Designing a minibinder against a bacterial nucleotidyltransferase domain

The target is a bacterial protein containing a nucleotidyltransferase domain. The site combines an acidic helix, the proline-containing loop after it, and a phenylalanine on the adjoining strand.

Target sequence: MHGLTKRDMEYILEAVKKHPEIKEVILYGSRAMGNHKKGSDVDLALVGEEVTQKVLRKVYDDLNEELPLPYFFDVLIYHEITNQELKKHIDNLGKSIYKA

Starting 93-residue minibinder: NIVGASREEFENIVAWLKEFIERYVARHRDELEKSEAARKKLASFAKGKLAAYIQNNFPDKSEEDKKKLARVVLEEIAKRMGQYALPLQFLLQ

The two are predicted to dock like this:
Amino acid sequence: MHGLTKRDMEYILEAVKKHPEIKEVILYGSRAMGNHKKGSDVDLALVGEEVTQKVLRKVYDDLNEELPLPYFFDVLIYHEITNQELKKHIDNLGKSIYKA
Amino acid sequence: NIVGASREEFENIVAWLKEFIERYVARHRDELEKSEAARKKLASFAKGKLAAYIQNNFPDKSEEDKKKLARVVLEEIAKRMGQYALPLQFLLQ
């Protein structure tokens, strides 16, 4: 789904579930819209009022550098978004892929 | 064809892996220049990322053919990128 295999999703959830601060993960960008090209970045928003930059860095490192996932991941913290156009995109077109 | 991949498919794999390595090197240059352990870690991750890419895009290939394709890609990467300051022959080990 969204160009991600079942195995890919299992790895993503493994990385996310290590951190109880993360209450939801939203896929956004071209993959959420169904118009992604092969090799496009995977764009994830981490939702949770207690999600910190330290948690973000650990998830980023797992997804991009530790786990055998063949994608480049962009990861951000939802409550830290200052770009209102990006926030609207995530709110309107994002797809929830995990809820705690 | 290159282990059952078209020329275009092969070039796409090489270009993708090259970009991954370049992004990794940009984030870890000092460590990679100073530490053999860091270079081995890059090699392990590059091989892991490549194996995952091949599994996703060529799931019907035999395991032997997947390994052969991965090896040929790594050889091409080492060849193309070996002319830079960070020799990548350790990717072949």
């Amino acid at each position: 789904m969204h160009g991600l295999t079942k195995r890919d999703m299992e790895y993503i959830l493994e990385a996310v579930k290590k951190h109880p601060e993360i209450k939801e993960v939203i896929l956004y960008g071209s993959r959420a819209m169904g118009n992604h090209k092969k090799g496009s970045d995977v764009d994830l928003a981490l939702v949770g009022e207690e999600v910190t930059q330290k948690v973000l860095r650990k998830v980023y490192d797992d997804l991009n550098e530790e786990l055998p996932l063949p994608y480049f991941f962009d990861v951000l913290i939802y409550h830290e978004i200052t770009n209102q156009e990006l926030k609207k995109h995530i709110d309107n077109l994002g797809k929830s892929i995990y809820k705690a | 064809n290159i282990v059952g991949a078209s020329r275009e498919e092969f070039e796409n794999i090489v270009a993708w892996l090259k970009e991954f390595i370049e992004r990794y090197v940009a984030r870890h240059r000092d460590e990679l220049e100073k530490s053999e352990a860091a270079r081995k870690k890059l090699a392990s991750f590059a091989k892991g990322k490549l194996a995952a890419y091949i599994q996703n895009n060529f799931p019907d290939k035999s395991e032997e053919d997947k390994k052969k394709l991965a090896r040929v890609v790594l050889e091409e990467i080492a060849k193309r990128m070996g002319q830079y300051a960070l020799p990548l022959q350790f990717l072949l080990q």

All structures and binding changes here are computed, not measured. Each variant alters the binder and is compared with the parent sequence, meaning the best design so far.

1. Binder Arg23, in helix 1, rests against target Phe72. Evaluate Arg23→Trp: is the predicted binding better, worse or equivalent? Far worse. The model cannot place this variant reliably. A rigid double ring may fit poorly where a slender, flexible chain lay.

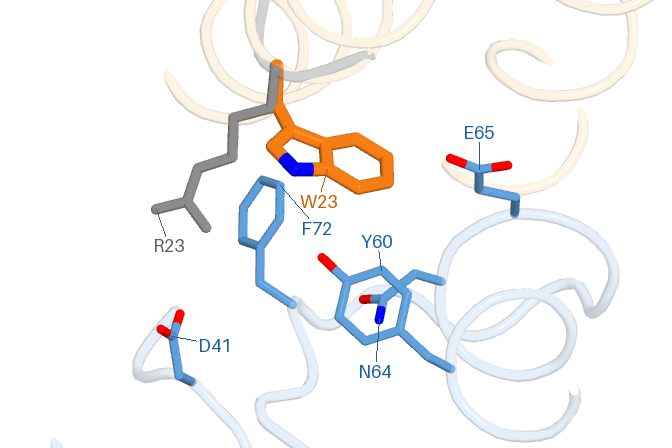
Arg23→Trp overlaid on the parent's pose near target Glu65 and Phe72, with the old side chain gray, the new one orange and target residues blue. The close-ups each come from a single predicted structure, whose polar contacts are dashed; the discussion ignores those that don't recur across predictions.

2. Binder Glu19, a turn earlier, also touches target Phe72. If the Glu19→Gly variant were built, would it be expected to beat the parent sequence? Probably not; it would fall short. Its placement is uncertain, but glycine offers no side chain for packing and tends to loosen helices.

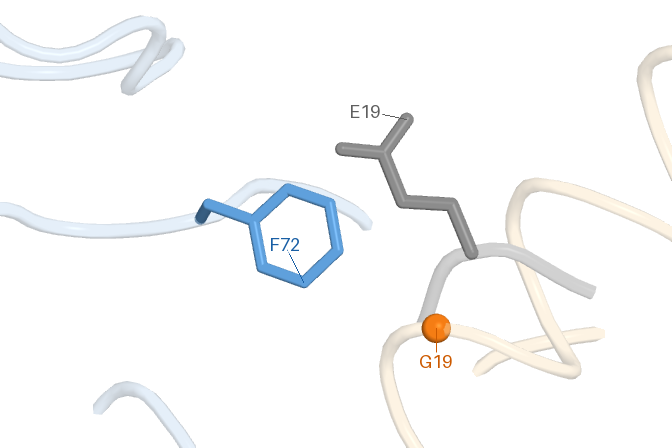
Glu19→Gly beside target Phe72.

3. Binder Phe20 packs against target Phe72, and binder Tyr24 against target Glu65. In helix 2, Lys49 hydrogen-bonds to the target backbone at Leu63, Asn64, Leu67 and Leu69. Do Phe20→Tyr, Tyr24→Phe and Lys49→Asp together undermine the predicted binding? Yes, severely, and no dependable complex emerges. Aspartate cannot donate hydrogen bonds to backbone carbonyls as lysine does, though the blame cannot be assigned to one change.

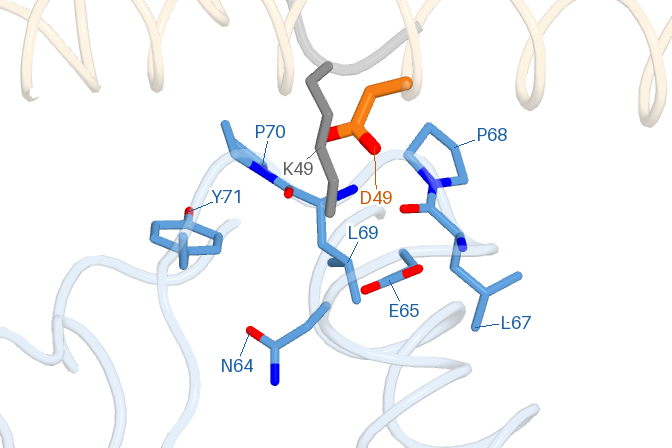
Lys49→Asp near target Asn64, Leu67 and Leu69.

4. The binder's Arg23 meets target Phe72, its Phe45 meets target Glu65 and Glu66, and its Ala52 meets target Pro68 and Pro70. Could Arg23→Val, Phe45→Leu and Ala52→Ser weaken the interaction? Yes, the prediction is much weaker, with no trustworthy pose. Valine's short reach or serine's polarity could be responsible, but neither is tested alone.

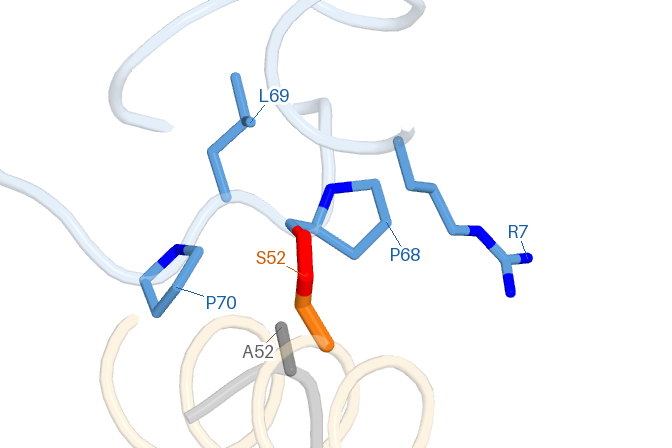
Ala52→Ser beside target Pro68 and Pro70.

5. Binder Glu19 touches target Phe72, binder Ala52 the target's two loop prolines, and binder Asn57 target Lys38. How do Glu19→Tyr, Ala52→Phe and Asn57→Arg rate together? Far worse in the model, which settles on no clear arrangement. Added bulk, or a positive charge beside the target's lysine, may interfere.

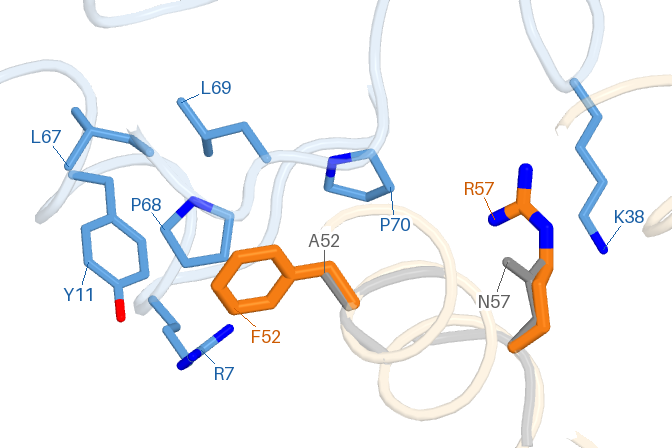
Ala52→Phe and Asn57→Arg overlaid on the parent's pose near target Lys38, Pro68 and Pro70.

6. Binder Phe45, in helix 2, lies against target Glu65 and Glu66. Would Phe45→Ile be predicted to outdo the parent sequence? Most likely yes, by a wide margin, and the change is kept. Ile45 touches target Glu65, and binder Arg27 gains a salt bridge to target Asp61. Binder Lys49 gains packing on target Glu65 while losing its bond to Leu63 and its packing on Leu69. A smaller aliphatic side chain may let the acidic helix settle more comfortably.

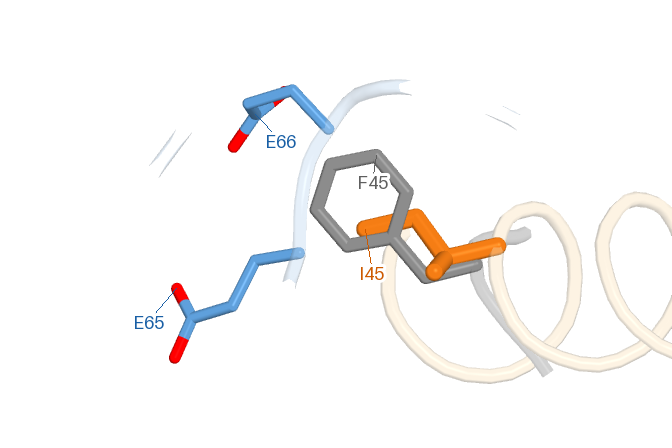
Phe45→Ile beside target Glu65 and Glu66.

7. Binder Trp16 covers target Pro70 and Phe72, binder Tyr24 touches target Glu65, and binder Asn56 hydrogen-bonds to target Asp8 and Tyr71. Do Trp16→Phe, Tyr24→Asp and Asn56→His erode the predicted binding? No, the variant keeps pace, and the parent sequence stays. Phe16 retains both contacts, Asp24 puts negative charge near target Glu65, and His56 trades the hydrogen bonds for packing on target Pro70 and Tyr71. Gains and losses may cancel.

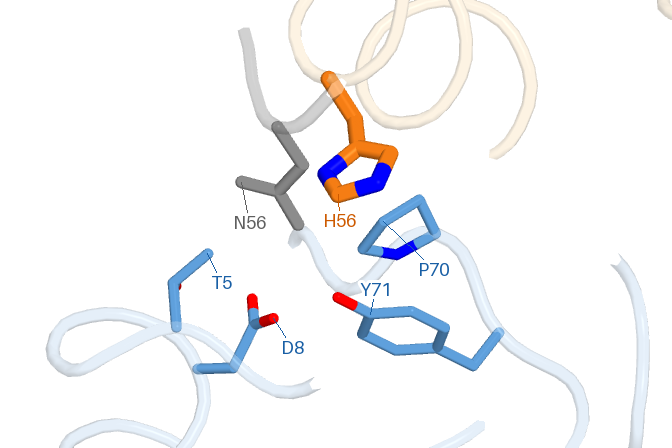
Asn56→His near target Asp8, Pro70 and Tyr71.

8. Binder Ala52, in helix 2, sits against target Pro70. Could Ala52→Phe alone weaken the interaction? Yes, it is predicted to. The ring reaches target Arg7, Tyr11 and Pro68 as well as Pro70, so the contacts alone do not explain the decline. Perhaps its bulk hinders a close approach to the loop.

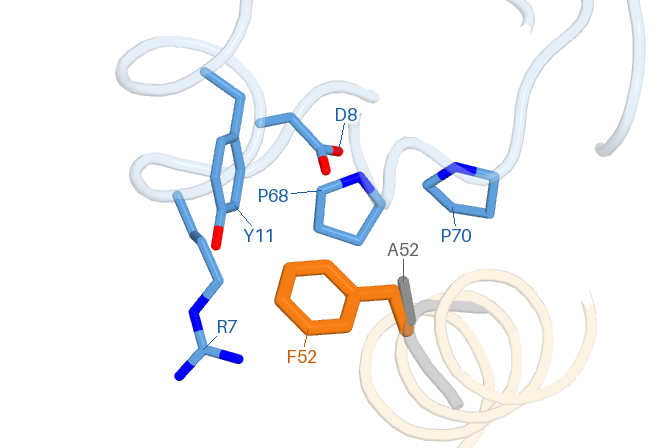
Ala52→Phe among target Arg7, Tyr11, Pro68 and Pro70.

9. Binder Arg27, in helix 1, forms salt bridges with target Asp61 and Glu65, although target Arg57 is close. Judge Arg27→Glu: better, worse or equivalent? The computed binding is far worse. Glu27 makes no lasting contact, and binder His28 loses its hydrogen bond to target Glu65. The two acids evidently matter more than the nearby arginine.

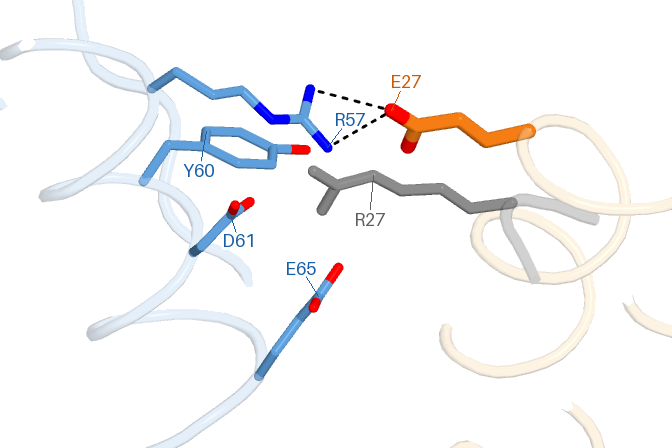
Arg27→Glu near target Arg57, Asp61 and Glu65.

10. Binder Phe20, in helix 1, packs against target Phe72. Would a Phe20→Ile variant surpass the parent sequence? Probably not; it is predicted to fall far short. Ile20 still touches that ring, but binder Trp16 and Glu19 lose contact with it. The flat aromatic side chain may organize the whole cluster.

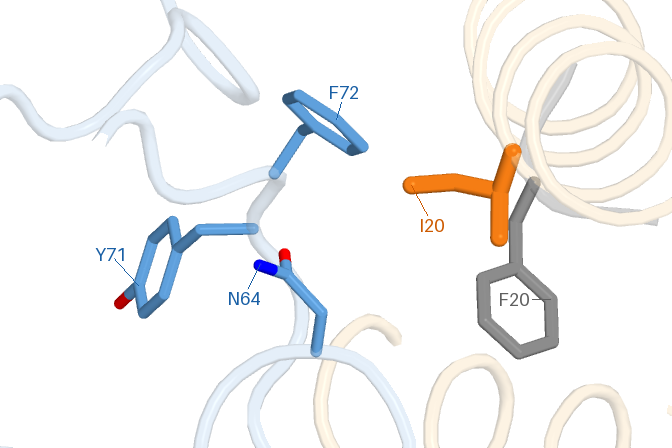
Phe20→Ile beside target Tyr71 and Phe72.

11. Binder Arg23 still lies along target Phe72. Does Arg23→His compromise the modelled binding? Yes, greatly, leaving the pose unresolved. Histidine is shorter and mostly neutral. Together with the tryptophan result, this suggests that a ring cannot replace arginine's reach and charge.

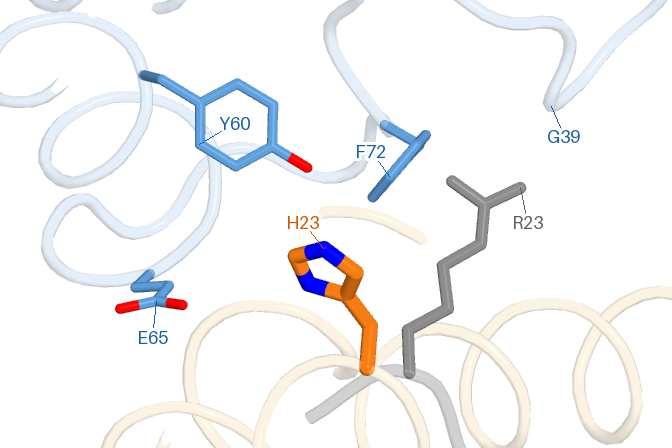
Arg23→His near target Tyr60, Glu65 and Phe72.

12. Consider again binder Phe20, against target Phe72. Could Phe20→Asn weaken the interaction? Yes, a large loss is predicted, and the binder finds no convincing position. A small polar amide presumably cannot supply the broad nonpolar face that isoleucine also lacks.

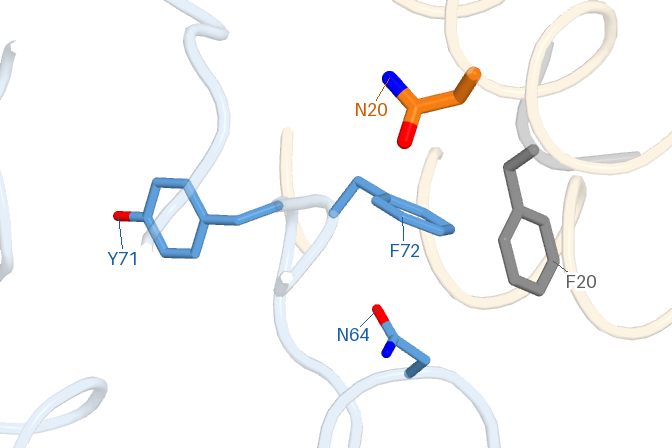
Phe20→Asn near target Asn64 and Phe72.

13. Binder Glu19 flanks target Phe72. Is Glu19→Arg predicted to be better, worse or equivalent? Equivalent, so it is not adopted. Arg19 keeps the contact, and binder Arg23 adds a hydrogen bond to target Tyr60. Since charge reversal is tolerated and glycine is not, packing or helix support probably matters more here than charge.

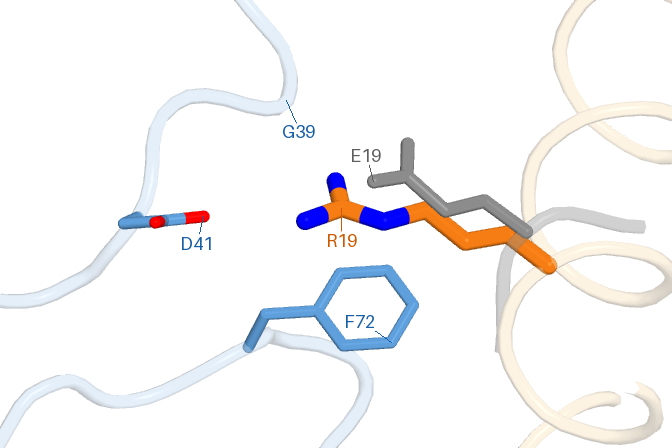
Glu19→Arg near target Asp41 and Phe72.

14. Binder Trp16, in helix 1, spans target Pro70 and Phe72. Built alone, would Trp16→Phe be expected to beat the parent sequence? Most likely yes, and it is carried forward. Phe16 has the same partners, so the contacts do not explain the gain; the smaller ring may simply fit better. The two accompanying changes in variant 7 apparently offset this benefit between them.

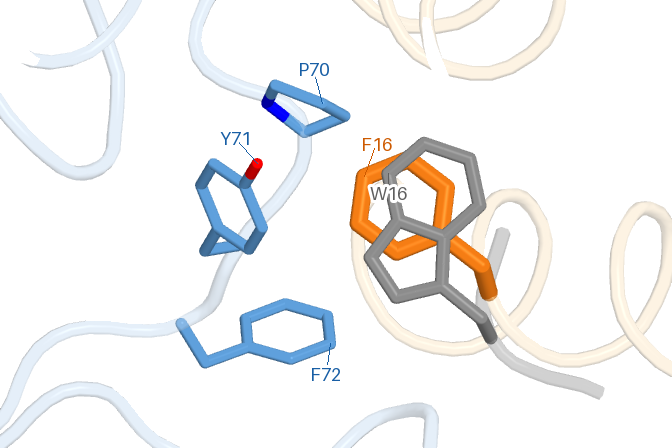
Trp16→Phe against target Pro70 and Phe72.

15. Binder His28, in helix 1, hydrogen-bonds to target Glu65. Does His28→Asp undercut the predicted binding? Yes, heavily. Asp28 has no stable partner, binder Tyr24 leaves target Glu65, and binder Lys41 loses its salt bridge to target Glu66. Replacing a hydrogen-bond donor with an acid probably repels this negative patch.

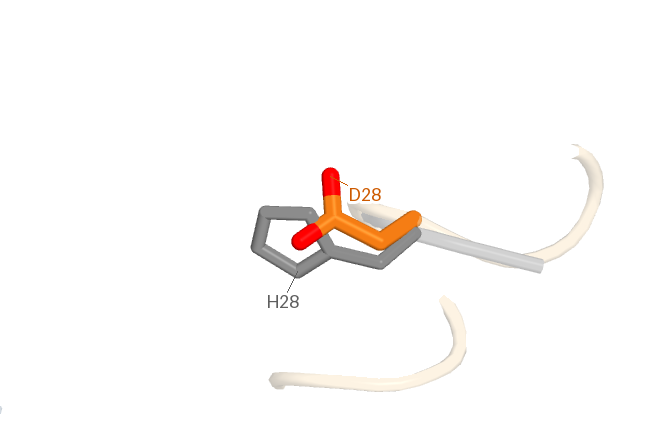
His28→Asp, with the old binder overlaid on the new pose and no target residue near enough to draw.

16. The binder's Phe16 touches target Pro70 and Phe72, its Arg27 pairs with target Asp61 and Glu65, and its Lys49 bonds to the target backbone at Asn64, Leu67 and Leu69. Could Phe16→Met, Arg27→Lys and Lys49→Leu weaken the interaction? Yes, drastically in the model, which yields no credible complex. Leucine's side chain cannot form those backbone bonds, a plausible cause, although the other changes may contribute.

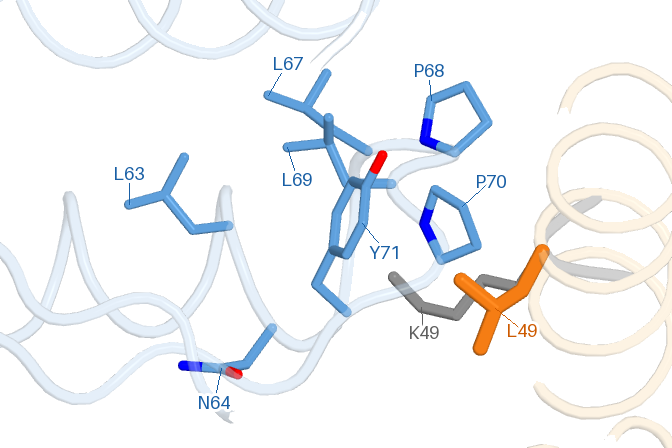
Lys49→Leu overlaid on the parent's pose near target Asn64, Leu67 and Leu69.

17. Binder Phe16 and Arg23 both meet target Phe72, and binder Asn56 hydrogen-bonds to target Asp8 and Tyr71. Are Phe16→His, Arg23→Lys and Asn56→Leu together better, worse or equivalent? Worse, by prediction. The binder shifts, and His16 leaves target Phe72 to touch Gly39 and bond to the Pro70 backbone. Lys23 keeps target Phe72 and pairs with target Asp41, while Leu56 only packs on target Tyr71. The new polar contacts seemingly fail to repay what is lost.

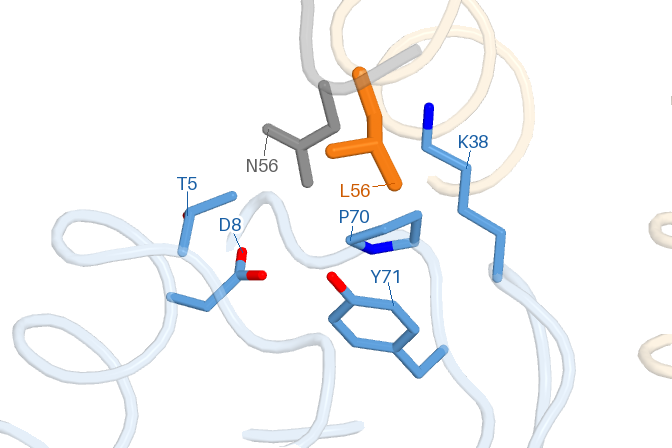
Asn56→Leu near target Asp8 and Tyr71.

18. Binder Val14 and Ala26, in helix 1, have no persistent target contacts, and binder Ile45 now only grazes target Glu65 and Glu66. Would Val14→Leu, Ala26→Asn and Ile45→Leu together be expected to improve on the parent sequence? Most likely yes, and all three are kept. Leu45 packs against target Glu66, and binder Lys49 regains its backbone bond to target Leu63. Leu14 and Asn26 remain off the interface but could act through the fold, so no single change earns the credit. Leu45 also appears in variant 4, whose trouble may therefore lie in its other changes.

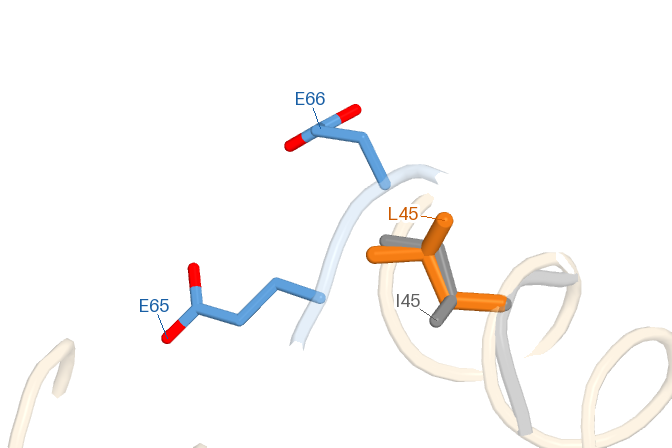
Ile45→Leu beside target Glu65 and Glu66.

The best design is variant 18, which differs from the start by Val14→Leu, Trp16→Phe, Ala26→Asn and Phe45→Leu. It is predicted to bind far better, with a confidently modelled interface.

Final sequence: NIVGASREEFENILAFLKEFIERYVNRHRDELEKSEAARKKLASLAKGKLAAYIQNNFPDKSEEDKKKLARVVLEEIAKRMGQYALPLQFLLQ

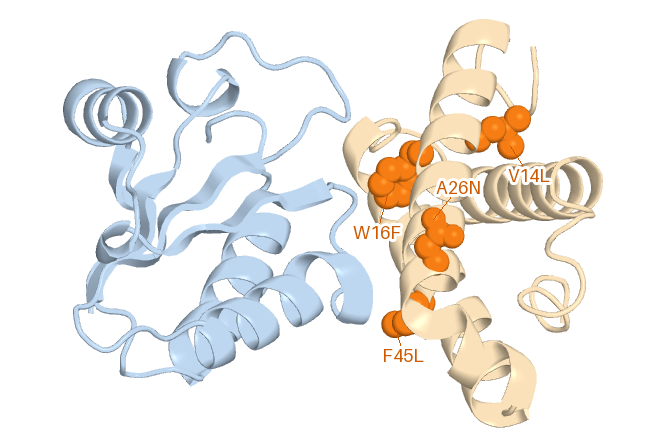
The final complex, with the target pale blue, the binder pale orange and side chains that differ from the start as orange spheres.

Around target Pro70 and Phe72, the predictions favor phenylalanines at binder positions 16 and 20, arginine at 23, and a long side chain of either charge at 19. Facing target Asp61, Glu65 and Glu66, they favor binder Arg27 and His28, with a medium aliphatic residue at 45. Binder Ala52 suits the proline loop. The binder's Tyr24, Lys41, Lys49, Tyr53 and Asn56 complete the interface, with Lys49 bonding to the target backbone, though none is tested alone.

The predictions disfavor acids at binder positions 27 and 28, tryptophan or histidine at 23, isoleucine or asparagine at 20, glycine at 19, and phenylalanine at 45 or 52. They reward a close fit and complementary charge over added bulk.